Reshaping an antibody against a DUF3343 protein

The starting design is an antibody Fv whose heavy chain (HC) and light chain (LC) sit against a helix, a strand and neighboring loops of a DUF3343 domain-containing protein from Eggerthellaceae. All structures and binding effects here are model predictions, and experiments might show something different.

Target: MASFVIAFDSTHAAIAAQEVLKKPPNGADPVRFSVVSTPAEISAGCGISLSFEAETRINALETLALIHEFYQLASLYERVGDACERRFELLGGGLIGW

Starting design: VH: QVQLQESGAEVMKPGASVKISCKATGYTVNGRRMEWMKQRPGGGLEYIGEIHLQYGKTYYNEKFKGKATFTADTSSNTAYMQLSSLTSEDSAVYYCARSRRGSDYWGQGTTLTVSS VL: DIELTQSPATLSVTPGDSVSLSCRASQSVGELTHWYQQKSHEPPRLLIKYASALLSGIPSRFSGSGSGTDFTLSINSVETEDFGMYFCGQSFMIVRTFGGGTKLEIK

Folding the sequences together gives this model.
Amino acid sequence: MASFVIAFDSTHAAIAAQEVLKKPPNGADPVRFSVVSTPAEISAGCGISLSFEAETRINALETLALIHEFYQLASLYERVGDACERRFELLGGGLIGW
Amino acid sequence: QVQLQESGAEVMKPGASVKISCKATGYTVNGRRMEWMKQRPGGGLEYIGEIHLQYGKTYYNEKFKGKATFTADTSSNTAYMQLSSLTSEDSAVYYCARSRRGSDYWGQGTTLTVSS
Amino acid sequence: DIELTQSPATLSVTPGDSVSLSCRASQSVGELTHWYQQKSHEPPRLLIKYASALLSGIPSRFSGSGSGTDFTLSINSVETEDFGMYFCGQSFMIVRTFGGGTKLEIK
């Protein structure tokens, strides 16, 4: 299991995305997540981010794609490295070009 | 099943404007984003931009700002793209498209011919 | 904008041949490169998502690989229905871009 963070440009999007993950359309399975403070290493439009685990980067990208059906300004990061050198690798999404 | 139905082919004179429609139908249609693409003969695809069908929020590729204008009718799940000040460079096939988990949906394409 | 360069521009083969098509990005796009097939007078058809994930209903002779800037579409034992245009596209940034295409044609 790998750890991922989705960051948002607005608090509205961050709140609304939680509902999409709890009750996805078209019978998709809910995605378990935690609401977290946006990590300082991530430049985003609000201080709220969603943290979740997935087995693969592709599974995490599918979660981002689900959010993007409704809210385009959301970016997916993978948490990499150990506690002393943790980094967030941008996997895709958003206008800002992180 | 999701279908994207575009309006029919258009033949236009330089300087005119045209409005292309894309109607979304199917069980998965819920006021989501609609993307627009351009394809000239022999050329690759170009992303024009997108509109959110429910909220009307738009994003334009800088290359097409001033050329393309997106609108939507939320009650009919129909997106519109207006192309203004037509030139021969606007002659192309125009697609509406939307991505969703596990699949891609494209309209059949609208052929625009701009000639004097 | 992220530029995608496809090579070769044209690939002439006999049915049964195995082929590889290249797509190279001007900057890293992670795994957010997708492969499309387009036949004459048809819209593009998505074959492979996220560089390597084969869509349901696409024959297993198609495969994709790569990450970052270099991506490959492979077709093992080309069939007559596979001839047409192939495009790569990236969705790493909101301004999506596409390669110029590779034409797969019968020799």

Numbering runs sequentially along each chain, and residues without an HC or LC label belong to the target. HC loops gather around the stretch from His68 to Gln72. LC Tyr50 rests on Ile58, Leu61 and Glu62 in the helix, while LC Phe92 lies along the strand from Leu90 to Gly92.

What does changing HC histidine 52 to tyrosine do? Predicted affinity rises, and this becomes the current lead. In CDR-H2, the histidine hydrogen-bonds to the Phe70 backbone. Tyrosine instead bonds to the backbones of His68 and Gln72 and lies against Glu69 through Gln72, while HC Tyr59 also meets Gln72. A ring tipped with a hydroxyl seems well suited to this mix of aromatic surface and exposed backbone.

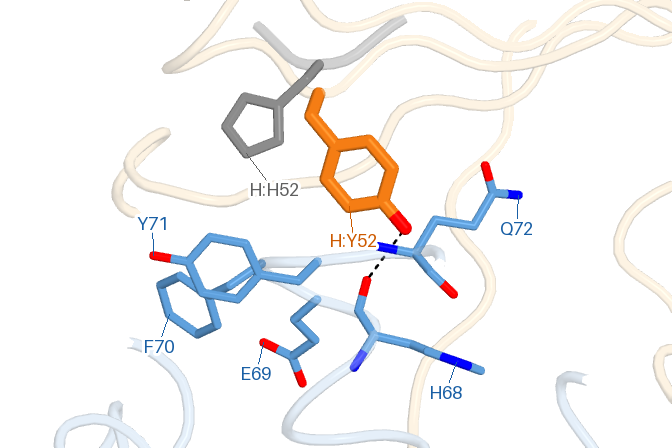
HC histidine 52 (gray) to tyrosine (orange), with target His68 through Gln72 in blue. Dashes in these pictures mark polar contacts in a single prediction; the text counts only contacts that most of the models share.

How does HC glycine 102 to leucine fare? It underperforms in silico. The CDR-H3 glycine only grazes Glu62, and leucine finds no lasting contact. Although other contacts form, HC Tyr52 loses its His68 bond and some packing, so the added bulk may shift the fit.

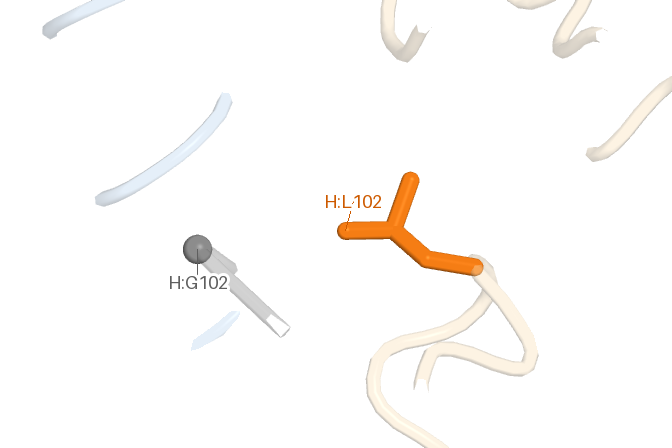
HC glycine 102 to leucine, with the old binder overlaid on the new pose and no target residue near enough to draw.

What follows from HC glutamine 54 to asparagine together with LC valine 95 to leucine? Computed binding goes up, and both are kept. HC Asn54, in CDR-H2, brushes Phe70 where glutamine had no stable contact. Neither residue at LC 95, in CDR-L3, holds the target, and LC Ile94 loses touch with target Leu95. These contacts do not explain the gain.

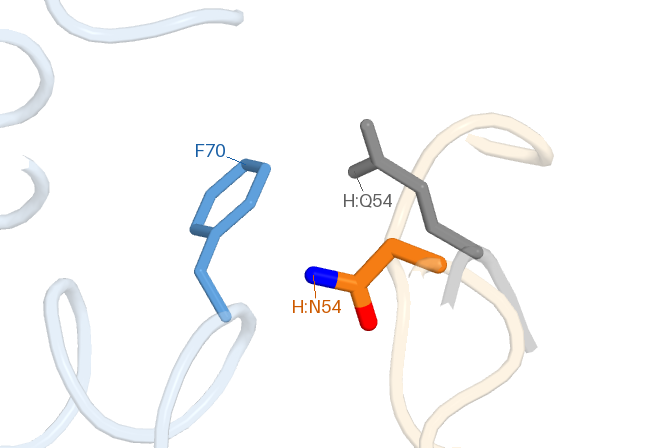
HC glutamine 54 to asparagine, beside target Phe70.

What if the next step returns HC tyrosine 52 to histidine? Predicted affinity falls, so tyrosine stays. Histidine now packs and bonds along Phe70 to Gln72, but misses His68 and Glu69, and HC Tyr59 leaves Gln72 and Leu73. Tyrosine's longer reach probably matters.

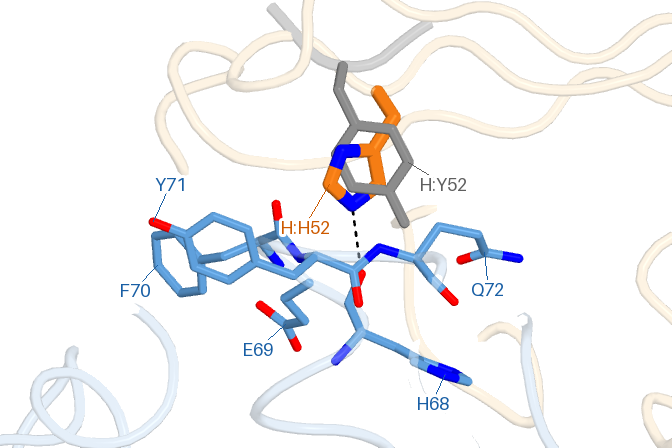
HC tyrosine 52 to histidine, with target His68 through Gln72.

And HC tyrosine 52 to tryptophan? Computed binding goes down sharply. The larger ring still lies against Phe70, Tyr71 and Gln72, but makes neither backbone hydrogen bond. With the histidine result, this suggests the site rewards a well-placed hydroxyl more than aromatic size.

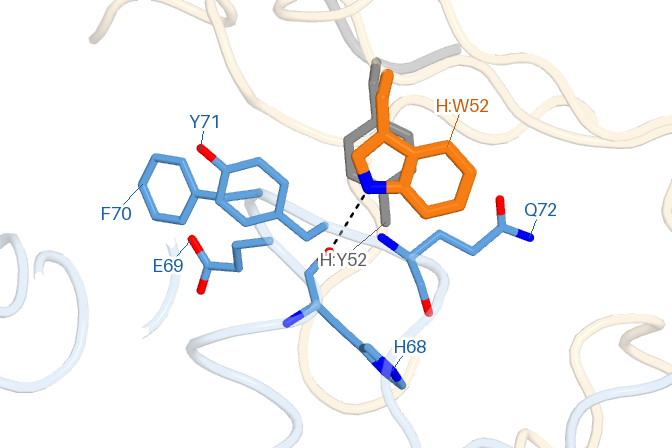
HC tyrosine 52 to tryptophan, with target His68 through Gln72.

How do HC arginine 32 to aspartate and HC asparagine 54 to lysine work together? The pair underperforms the current lead in silico. In CDR-H1, arginine's contact with Phe70 gives way to a negative charge near Glu69, while the lysine loses asparagine's faint touch on Phe70. HC Tyr52 and HC Tyr59 also shed packing. Charge repulsion is plausible, but neither substitution is tested alone.

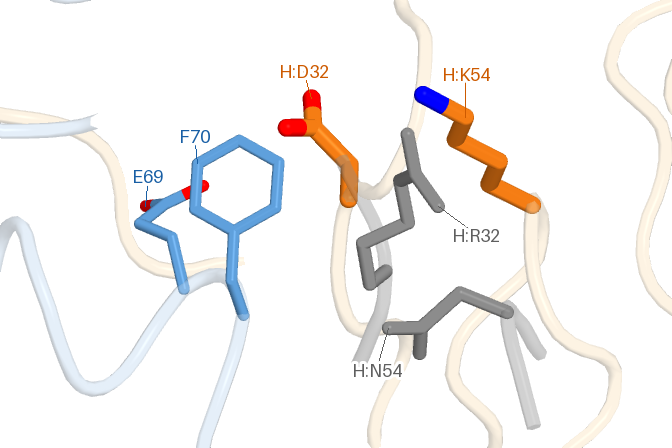
HC arginine 32 to aspartate and HC asparagine 54 to lysine, near target Glu69 and Phe70.

What comes of LC leucine 32 to phenylalanine? Predicted affinity falls steeply. This CDR-L1 leucine rests on Leu61 in the helix. With phenylalanine, the complex cannot be placed reliably, so its contacts are uncertain and crowding by the ring is only a guess.

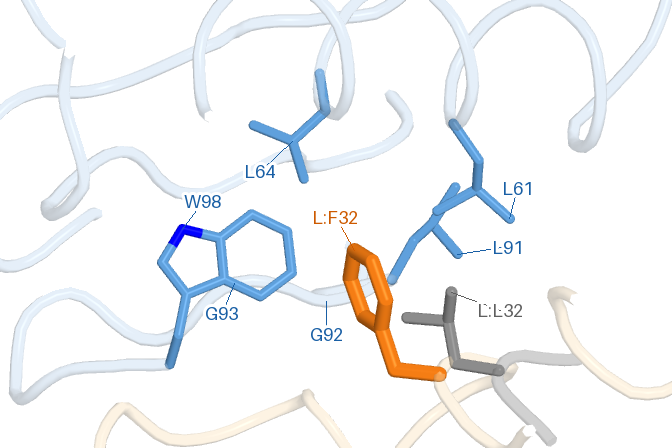
LC leucine 32 to phenylalanine, with target Leu61, Leu64, Leu91 and Trp98.

What about LC isoleucine 94 to phenylalanine, in CDR-L3? It outperforms the current lead in silico and is carried forward. Isoleucine touches Gln72 and Gly94, whereas phenylalanine meets Trp98 at the end of the target chain. Contact between the two aromatic side chains may account for the gain.

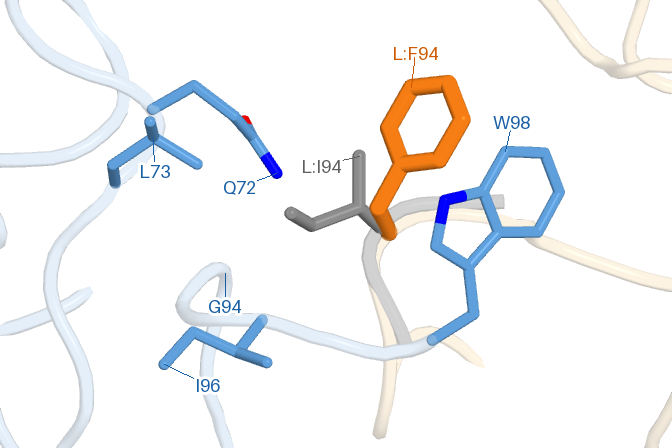
LC isoleucine 94 to phenylalanine, with target Gln72, Gly94 and Trp98.

Where does LC leucine 32 to isoleucine take the design? Computed binding goes down, and leucine remains. Both isomers touch Leu61, but neighboring LC Glu31 loses a salt bridge to Arg57. Isoleucine branches closer to the backbone, which may nudge the loop.

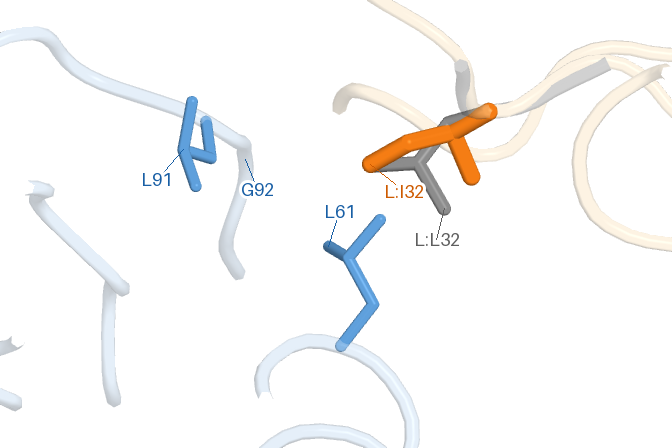
LC leucine 32 to isoleucine, beside target Leu61, Leu91 and Gly92.

What happens with HC arginine 32 to glycine? Predicted affinity rises, and glycine joins the current lead. By this step the arginine lies against Pro25 and Phe70 and forms a salt bridge with Glu69, whereas glycine only skims Glu69 and Phe70. LC Tyr50 also loses its bond to Glu62. However, HC Arg100 and HC Arg101 now reach Asn26, the former bonding to its backbone. Removing the side chain may let CDR-H3 settle against that target loop.

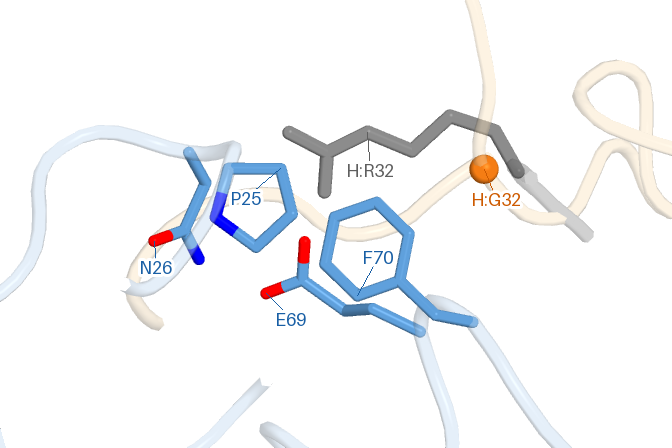
HC arginine 32 to glycine, with target Pro25, Asn26, Glu69 and Phe70.

How does HC glutamate 50 to tyrosine compare? In silico, it underperforms. Either CDR-H2 residue hydrogen-bonds to Gln72, and tyrosine adds packing there. Despite further new contacts, HC Tyr52 loses Glu69 and HC Tyr59 loses Gln72, so the extra ring may displace useful neighbors.

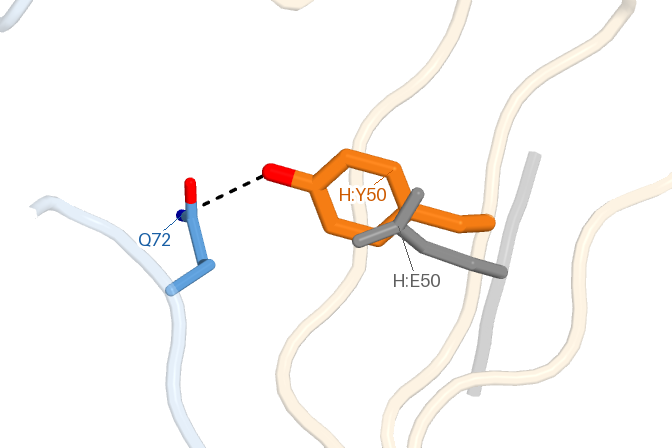
HC glutamate 50 to tyrosine, beside target Gln72.

What results from pairing LC glutamate 31 to tyrosine with LC leucine 32 to phenylalanine? Computed binding goes down by a wide margin. The tyrosine leans on Arg57, which glutamate only grazes here, and phenylalanine adds Leu64 and Leu91 to leucine's contacts with Leu61 and Gly92. The added contacts do not explain the loss, though phenylalanine's earlier result makes it the likelier cause.

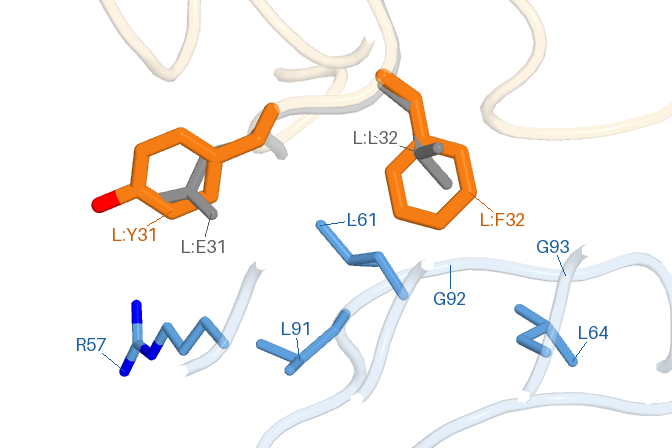
LC glutamate 31 to tyrosine and LC leucine 32 to phenylalanine, with target Arg57, Leu61, Leu64 and Leu91.

What does LC tyrosine 50 to leucine do in CDR-L2? Predicted affinity falls. Leucine keeps Ile58 and Leu61 and picks up Trp98, but gives up Glu62. The HC gains contacts with target Leu95 and Ile96, while HC Tyr52 loses Glu69. Tyrosine probably better matches a helix face that is part hydrophobic and part charged.

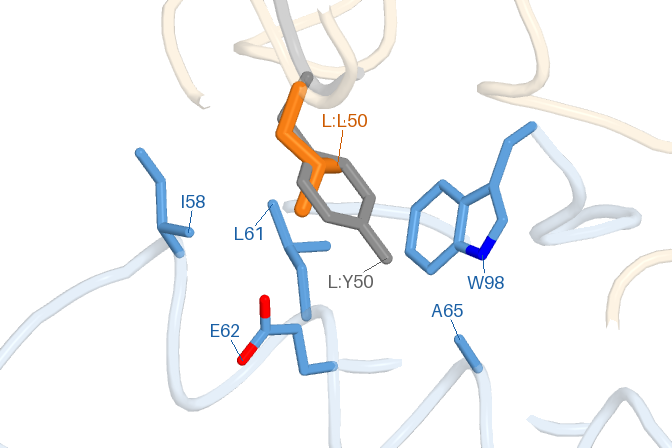
LC tyrosine 50 to leucine, with target Ile58, Leu61, Glu62 and Trp98.

And LC serine 52 to methionine, in the same loop? Computed binding is about unchanged, and serine stays. Both side chains merely brush Ile58. LC Tyr50 regains its bond to Glu62 without evident benefit.

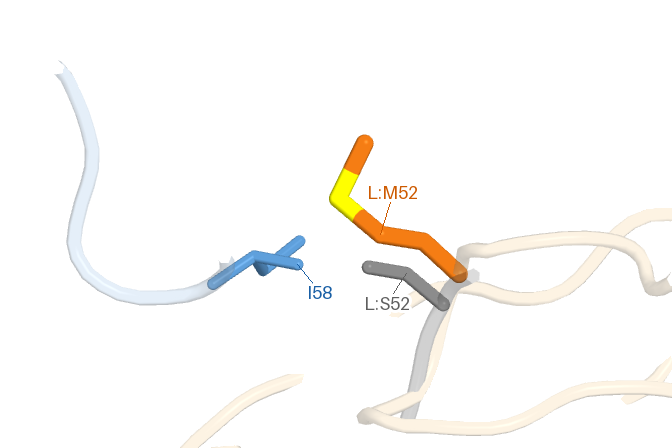
LC serine 52 to methionine, near target Ile58.

How does the design respond to HC asparagine 30 to glutamate plus LC phenylalanine 94 to asparagine? It outperforms the current lead in silico, and both are kept. HC position 30, previously without a stable contact, now meets Pro25 and Asn26, despite bringing a like charge near Glu69. LC Phe94 rests on Gln72 at this stage; asparagine keeps that contact, adds Gly94 and Trp98, and bonds to the Gly94 backbone. HC Tyr47, HC Glu50 and HC Tyr59 also close around Trp98. Either substitution, or both, could be responsible.

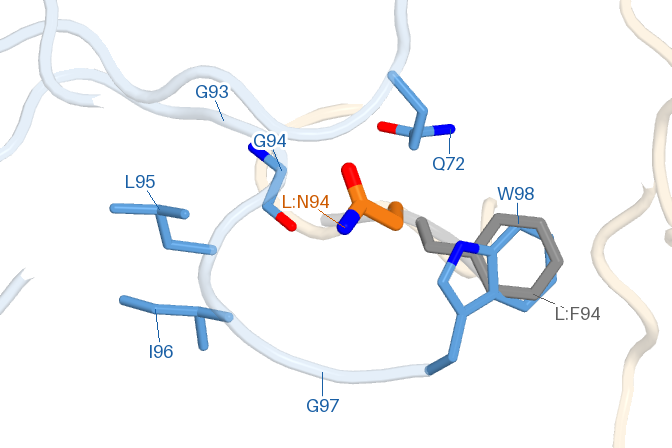
LC phenylalanine 94 to asparagine, with target Gln72 and Gly93 through Trp98.

This is the best design overall, with predicted binding far above the start. It carries HC Glu30, HC Gly32, HC Tyr52, HC Asn54, LC Asn94 and LC Leu95.

Final design: VH: QVQLQESGAEVMKPGASVKISCKATGYTVEGGRMEWMKQRPGGGLEYIGEIYLNYGKTYYNEKFKGKATFTADTSSNTAYMQLSSLTSEDSAVYYCARSRRGSDYWGQGTTLTVSS VL: DIELTQSPATLSVTPGDSVSLSCRASQSVGELTHWYQQKSHEPPRLLIKYASALLSGIPSRFSGSGSGTDFTLSINSVETEDFGMYFCGQSFMNLRTFGGGTKLEIK

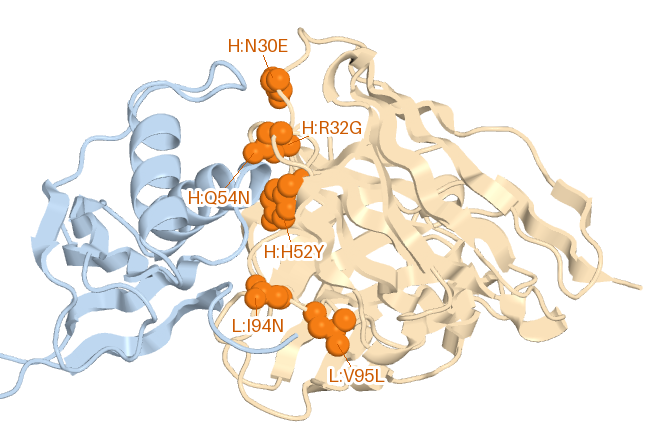
The final complex, with the target pale blue, the binder pale orange and side chains that differ from the start as orange spheres.

Against this target, the predictions favor tyrosine at HC 52 to cover His68 through Gln72 and bond to the backbone, supported by HC Glu50 and HC Tyr59 at Gln72. On the helix they favor leucine at LC 32 and tyrosine at LC 50, while LC Phe92, never varied, holds the strand. Glycine is preferred at HC 32, apparently letting the CDR-H3 arginines reach Asn26. At LC 94, both favored designs gain contact with Trp98, one with phenylalanine and the other with asparagine alongside HC Glu30.

The predictions disfavor phenylalanine at LC 32 and tryptophan at HC 52 most strongly, and also leucine at HC 102 and tyrosine at HC 50. Extra bulk or extra contacts seem to count for less than a side chain that fits while leaving its neighbors in place.